Substitutions in a nanobody against a RelE/ParE family toxin

The target was a type II toxin-antitoxin system RelE/ParE family toxin from Candidatus Bathyarchaeota archaeon.

Target sequence: MGKAKYSLAVTKRFKKSFEKLPKDVQERVYEKLILLLENPHLGIRLRGELSGLYRLRVGDYRVIYAIDKEKRLIVLLDVGHRRRIY

Starting nanobody, numbered sequentially along the chain: QVQLVESGGGLVQAGGSLRLSCAASGFKGDILSMAWYRQAPGKEREWVAAISGSRGSTRYADSVKGRFTISRDNAKNTVYLQMNSLKPEDTAVYYCNVLESRSTVLMGAYWGQGTQVTVSA

The two are predicted to dock like this:
Amino acid sequence: MGKAKYSLAVTKRFKKSFEKLPKDVQERVYEKLILLLENPHLGIRLRGELSGLYRLRVGDYRVIYAIDKEKRLIVLLDVGHRRRIY
Amino acid sequence: QVQLVESGGGLVQAGGSLRLSCAASGFKGDILSMAWYRQAPGKEREWVAAISGSRGSTRYADSVKGRFTISRDNAKNTVYLQMNSLKPEDTAVYYCNVLESRSTVLMGAYWGQGTQVTVSA
């Protein structure tokens, strides 16, 4: 097995939003992000103005991310409650 | 070289117990999470239990709460999964996982080889 093929790149916006989350939610997000590294297309592909981005469900929360195949990165763009984040 | 080596899998009858171990070595960055995942044939890999790198808090999937216990021996950098009251639906390959912070902007995950757990009726 070994190192996952992809790594997670953390943006300033994601870090800021993530730090505001309850600690238990932060841990649940980690659990799901680990699965995302195994399957970058685990989230749903967004359309419209967010075309080319993806959304991963974590309970009542959502992670917005992009896939950089060349650099083997999942770029974490934002995280928040489903009613606040699209 | 980062290495994760699982052991402790096997064949056990329903109601029985197993203890999984994962020896971790070679990490240079901070460990954010150590966890167990499992994958049954034809199913997606699913999270089972995790222990936080910083707080030591433990969390469990609903399907295993009360039956499984995750723990860590920091001196040996080893994580354990005590599995009690095993059911046939617990049958899967169990994988150790470590999430490492390599920098303030980069995180990476590592997987062990997996250990087979088979629970017969």

All structures, and all judgments of whether binding rose, fell or held steady, were computed rather than measured.

1. Following S52R and A109F, the nanobody was predicted to bind far more weakly than its parent, the starting design. Binder S52 had grazed target E27, and A109 had shared a backbone hydrogen bond with target A4. The variant could not be placed reliably. Either larger side chain may have crowded the interface.

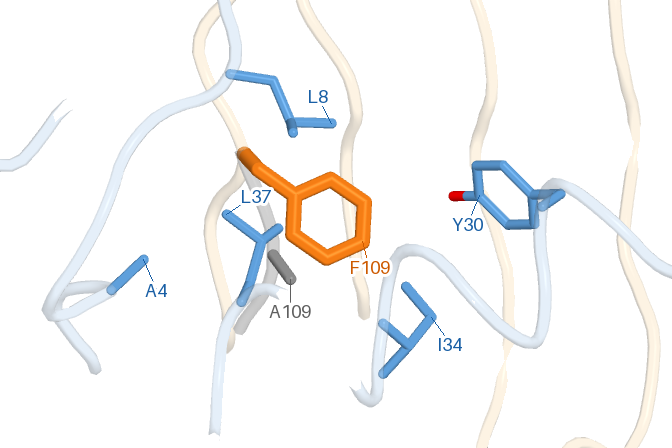
A109F, with the old side chain gray, the new one orange, and target A4, L8, Y30, I34 and L37 blue. Here and below, any dashes link polar atoms that lie close in one sampled model; only those that persist from model to model count as bonds in the text.

2. According to the prediction, A109S made the binder worse at holding the target. Serine brushed target L37, and the backbone bond to target A4 disappeared. Binder Y110 also lost target K3, and W111 its backbone bond to target G2. Even a small polar group apparently unsettled this stretch.

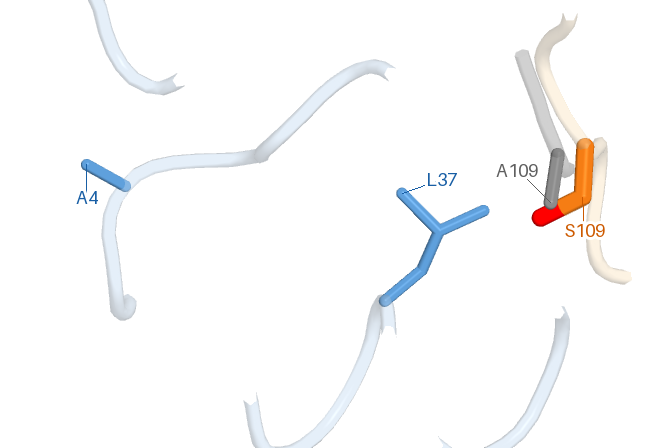
A109S with target A4 and L37.

3. The R102V and V105S variant was expected to bind more tightly, and it became the parent. Binder R102 had lain near target K3, so exchanging it for a valine with no lasting contact plausibly relieved charge repulsion. S105 kept the backbone hydrogen bond to target V10. Neither CDR3 substitution was tested alone.

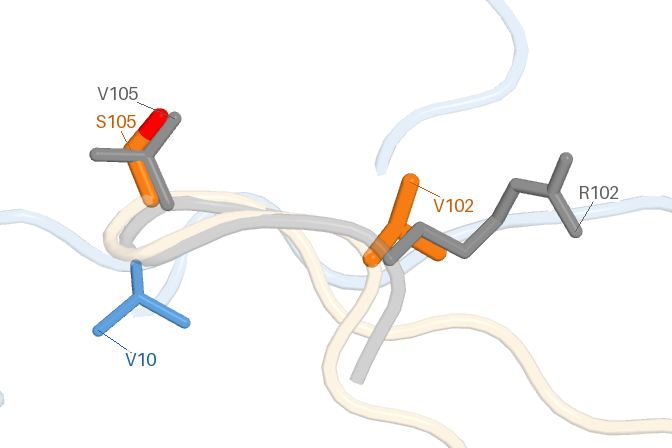
R102V and V105S with target V10.

4. Adding R59H made predicted binding far weaker. In CDR2, the arginine had rested against target E27 and R28 and formed a salt bridge with target E31. The variant had no dependable placement. In this parent, that bridge may have outweighed repulsion from target R28.

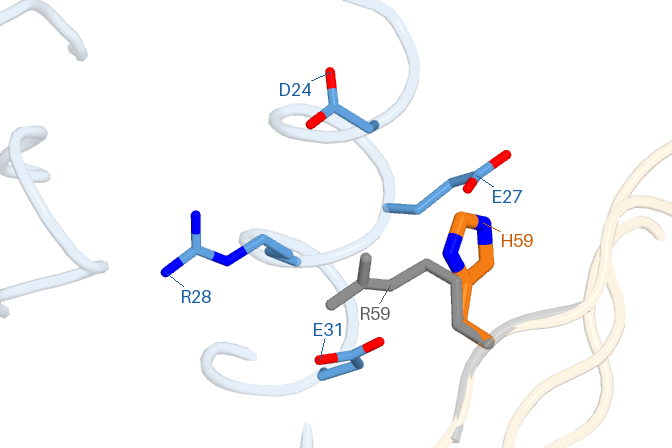
R59H, overlaid on the earlier design's pose, with target D24, E27, R28 and E31.

5. This round modeled R55Y with A109W, and the pair appeared to impair binding severely. Binder R55 had contacted target K23 and paired with the charge of target E27, while A109 had bonded to the target A4 backbone. No trustworthy arrangement emerged, leaving both lost charge and added bulk as possible causes.

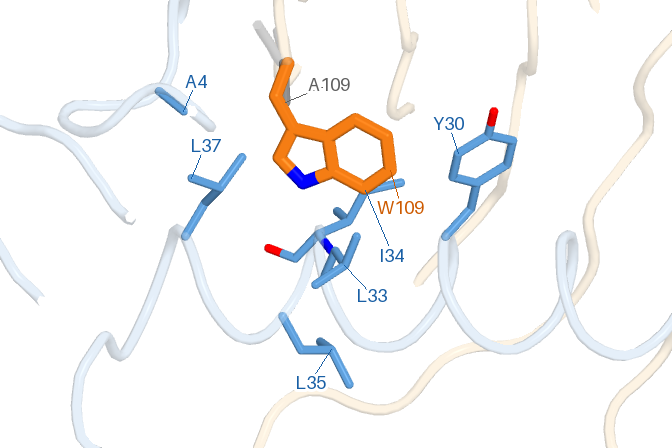
A109W, overlaid on the earlier design's pose, with target A4, Y30, L33, I34, L35 and L37.

6. Carrying R55L and L99R, the nanobody was predicted to bind far worse than the parent, and its position was uncertain. Leucine could not replace the salt bridge from binder R55 to target E27. Binder L99 had nestled against target Y30 and I34, a hydrophobic surface probably ill suited to arginine.

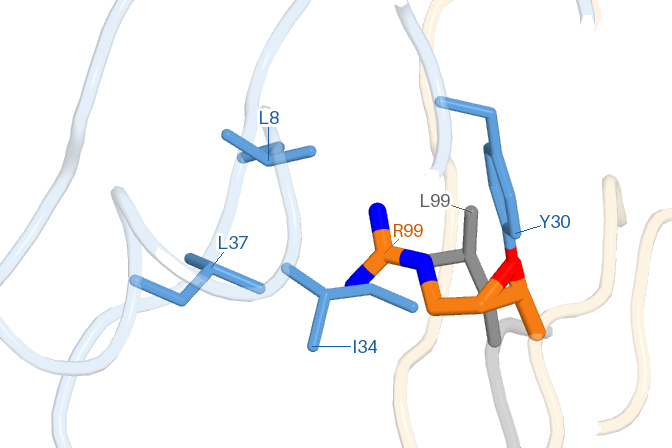
L99R with target L8, Y30, I34 and L37.

7. Following T104L and L106Y, computed binding weakened. Binder T104 had skimmed target V10 and K15, whereas leucine skimmed only K15. Y106 exchanged light contacts along the target's strands for firmer ones with target A9 and L73. These contacts did not explain the decline.

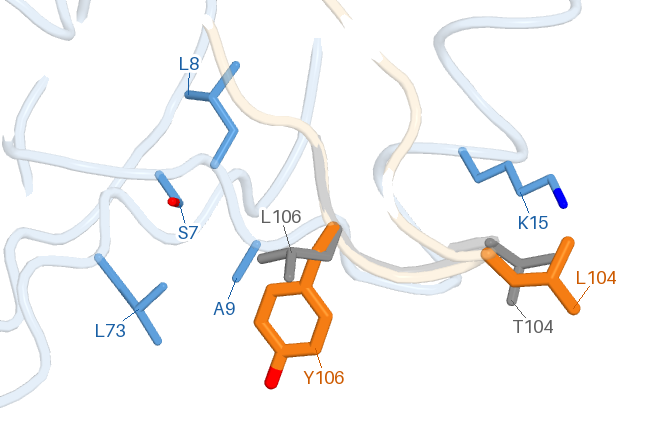
T104L and L106Y with target S7, L8, A9, K15 and L73.

8. According to the prediction, G108V made the binder better at holding the target, and it was carried into the parent. Glycine had made no consistent contact, but valine lay against target K3, and binder W111 gained contact with target A4. Valine added nonpolar surface and may also have stiffened CDR3.

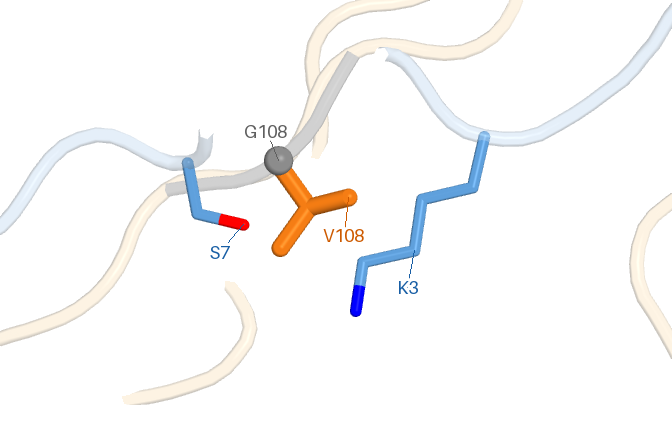
G108V with target K3 and S7.

9. The T104D and M107T variant was expected to bind less tightly than the parent. Binder D104 gained a salt bridge to target K15. T107 kept methionine's backbone bond and packing with target L8 but lost target V10. The lost hydrophobic contact may have mattered more than the new charge pair.

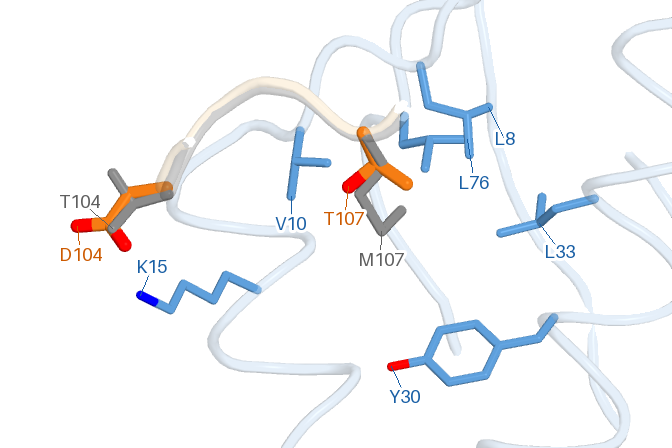
T104D and M107T with target L8, V10, K15, Y30, L33 and L76.

10. Adding T104E left predicted binding about the same, so the parent was retained. Glutamate turned a faint contact with target K15 into a salt bridge. The attraction perhaps only repaid the cost of stripping water from both charges.

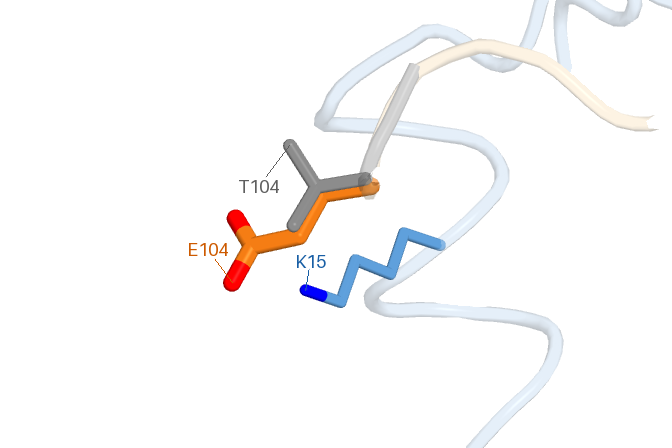
T104E with target K15.

11. This round modeled L106M, which appeared to leave binding essentially unaffected and was not kept. Leucine had brushed target S7, L8, V10 and L73, while methionine settled against L73. The firmer contact seemed an even trade for the diffuse ones.

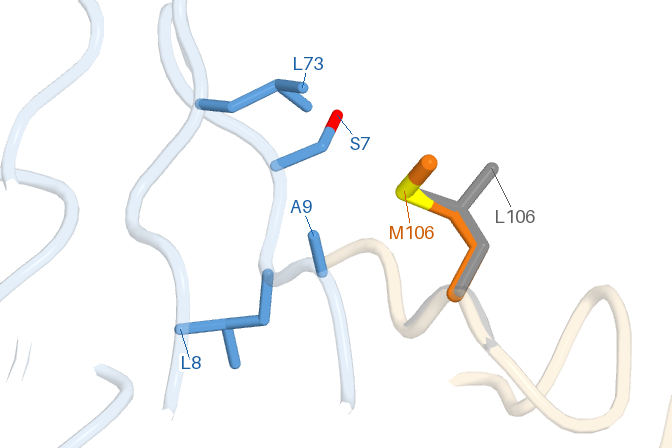
L106M with target S7, L8, A9 and L73.

12. Carrying V108T and Y110A, the nanobody was predicted to bind worse. Binder V108 had leaned on target K3, and Y110 on target G2 and K3. Their replacements merely grazed target S7 and K5, respectively. Neighboring backbone bonds to target A4 and G2 also vanished, as did binder W111's contact with A4, suggesting that side-chain packing had steadied the backbone pairing.

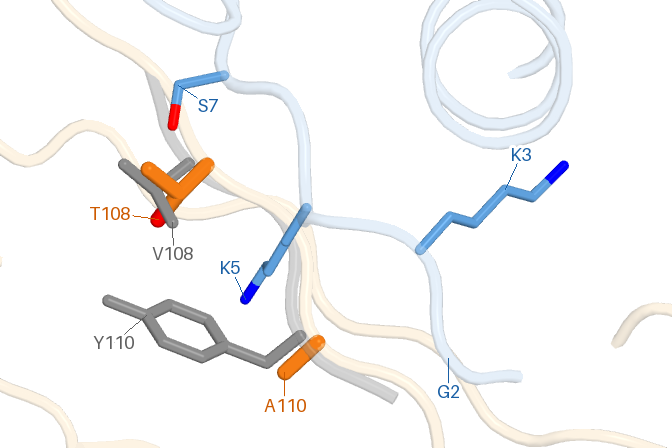
V108T and Y110A with target G2, K3, K5 and S7.

13. Following L32V and S57Y, the modeled binder held the target more weakly. In CDR1, valine preserved leucine's contact with target Y30. Binder Y57 lost serine's hydrogen bond to target E27 and found no stable partner, making it the likelier, though unproven, cause.

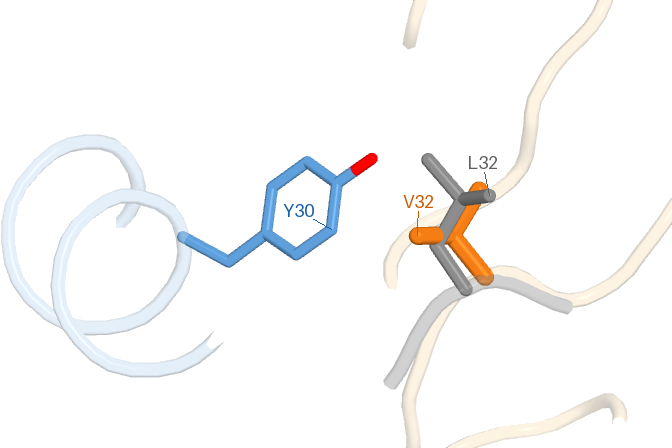
L32V with target Y30.

14. According to the prediction, A50K worsened the binder's hold. Alanine had scarcely reached target E31, whereas lysine formed salt bridges with target E27 and E31 and bonded to the E27 backbone. Binder R45 also gained target L35. However, binder L32, R55 and S57 lost their respective contacts with target Y30, K23 and E27. Accommodating the long side chain apparently cost more than it supplied.

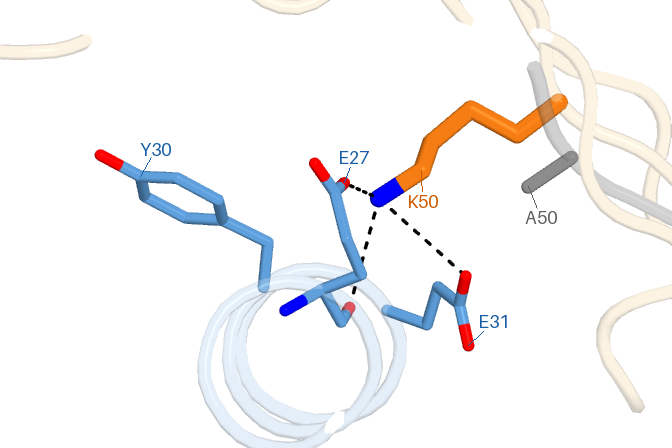
A50K with target E27, Y30 and E31.

15. The S52K and L106V variant was expected to bind far less tightly. Binder K52 pressed against target E27, which serine had only grazed, and V106 lost light contacts with target V10 and L73. Despite gains elsewhere, including a salt bridge from binder R59 to target E27, the same contacts disappeared as in round 14. Lysine may again have displaced its neighbors, although its effect was not isolated.

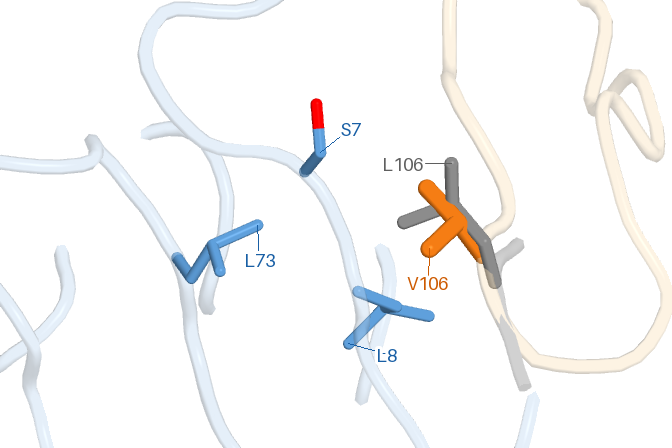
L106V with target S7, L8 and L73.

16. Adding L32I and R59T made computed binding weaker. Binder I32 still met target Y30, but T59 only skimmed target E27, giving up arginine's packing and its salt bridge to target E31. Closer contact between binder A50 and target E31 apparently did not compensate.

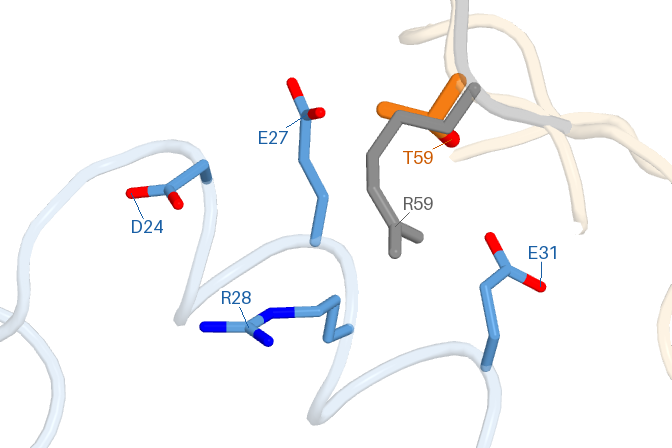
R59T with target D24, E27, R28 and E31.

17. This round modeled R55N with R59H, which appeared to leave binding about unchanged, and the parent stayed. Both arginines' salt bridges were lost. Binder N55 had no persistent contact, H59 rested against target E27, and S52 replaced S57 as that glutamate's hydrogen-bond partner. R59H had fared far worse in round 4, without R55N or G108V, so its effect seemed to depend on context in a way the contacts did not fully explain.

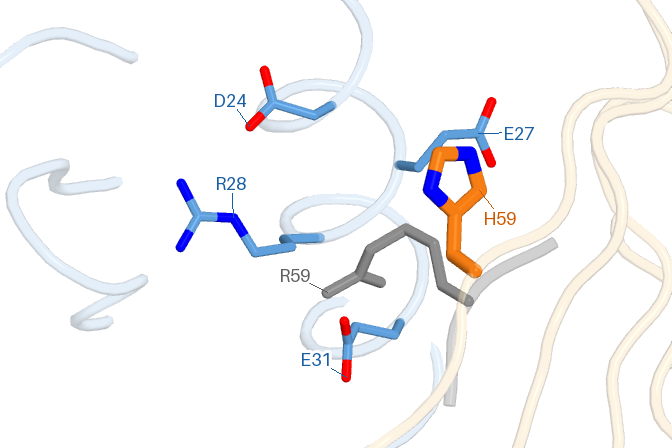
R59H with target D24, E27, R28 and E31.

18. Carrying R55W and A109S, the nanobody was predicted to bind worse than the parent. Binder W55 retained contact with target K23 but lost the salt bridge to target E27. S109 traded the backbone bond to target A4 for one to K5, while binder V108 and Y110 lost their packing against the target's N-terminus, echoing round 2.

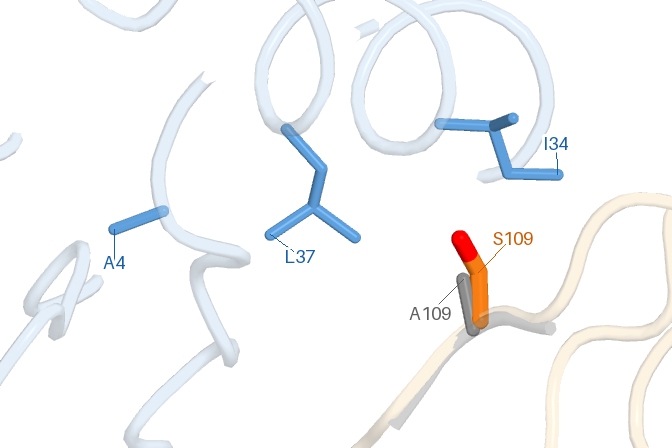
A109S with target A4, I34 and L37.

The best design carried R102V, V105S and G108V. It had a confidently modeled interface and was predicted to bind far better than the starting nanobody.

Final sequence: QVQLVESGGGLVQAGGSLRLSCAASGFKGDILSMAWYRQAPGKEREWVAAISGSRGSTRYADSVKGRFTISRDNAKNTVYLQMNSLKPEDTAVYYCNVLESVSTSLMVAYWGQGTQVTVSA

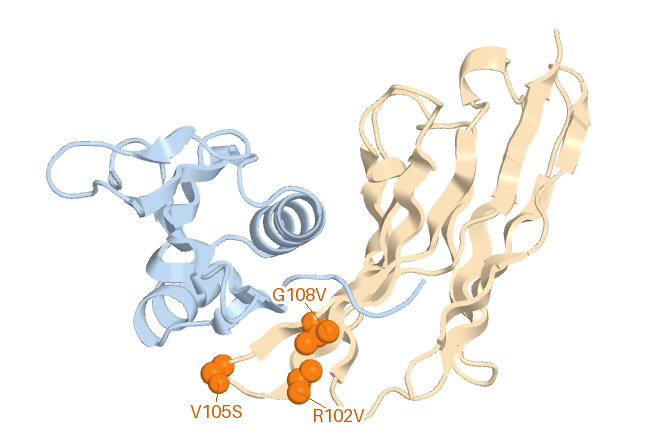
The final complex, with the target pale blue, the binder pale orange, and side chains that differ from the start as orange spheres.

The predictions favored backbone pairing between binder positions 105, 107, 109 and 111 and target V10, L8, A4 and G2. Nonpolar or aromatic side chains appeared to support it: binder M107 against target L8 and V10, and binder V108 and Y110 against target K3. Position 109 fared best as alanine, and an uncharged residue at 102 seemed preferable to arginine near target K3.

On the target's helical face, the favored binder covered target Y30, I34 and L35 with its own hydrophobic L32, Y37, L99 and W111. It met acidic target E27 and E31 with R55, S57 and R59, although the two arginines could be replaced together in one combination.

The predictions argued against lysine at binder position 50 and serine at 109. Less certainly, because they came from paired substitutions, they also disfavored long basic residues at 52, arginine at 99, aromatics at 109 and shorter side chains at 107 or 110. New salt bridges to target K15 brought no predicted gain, and added contacts were disfavored when they displaced existing ones.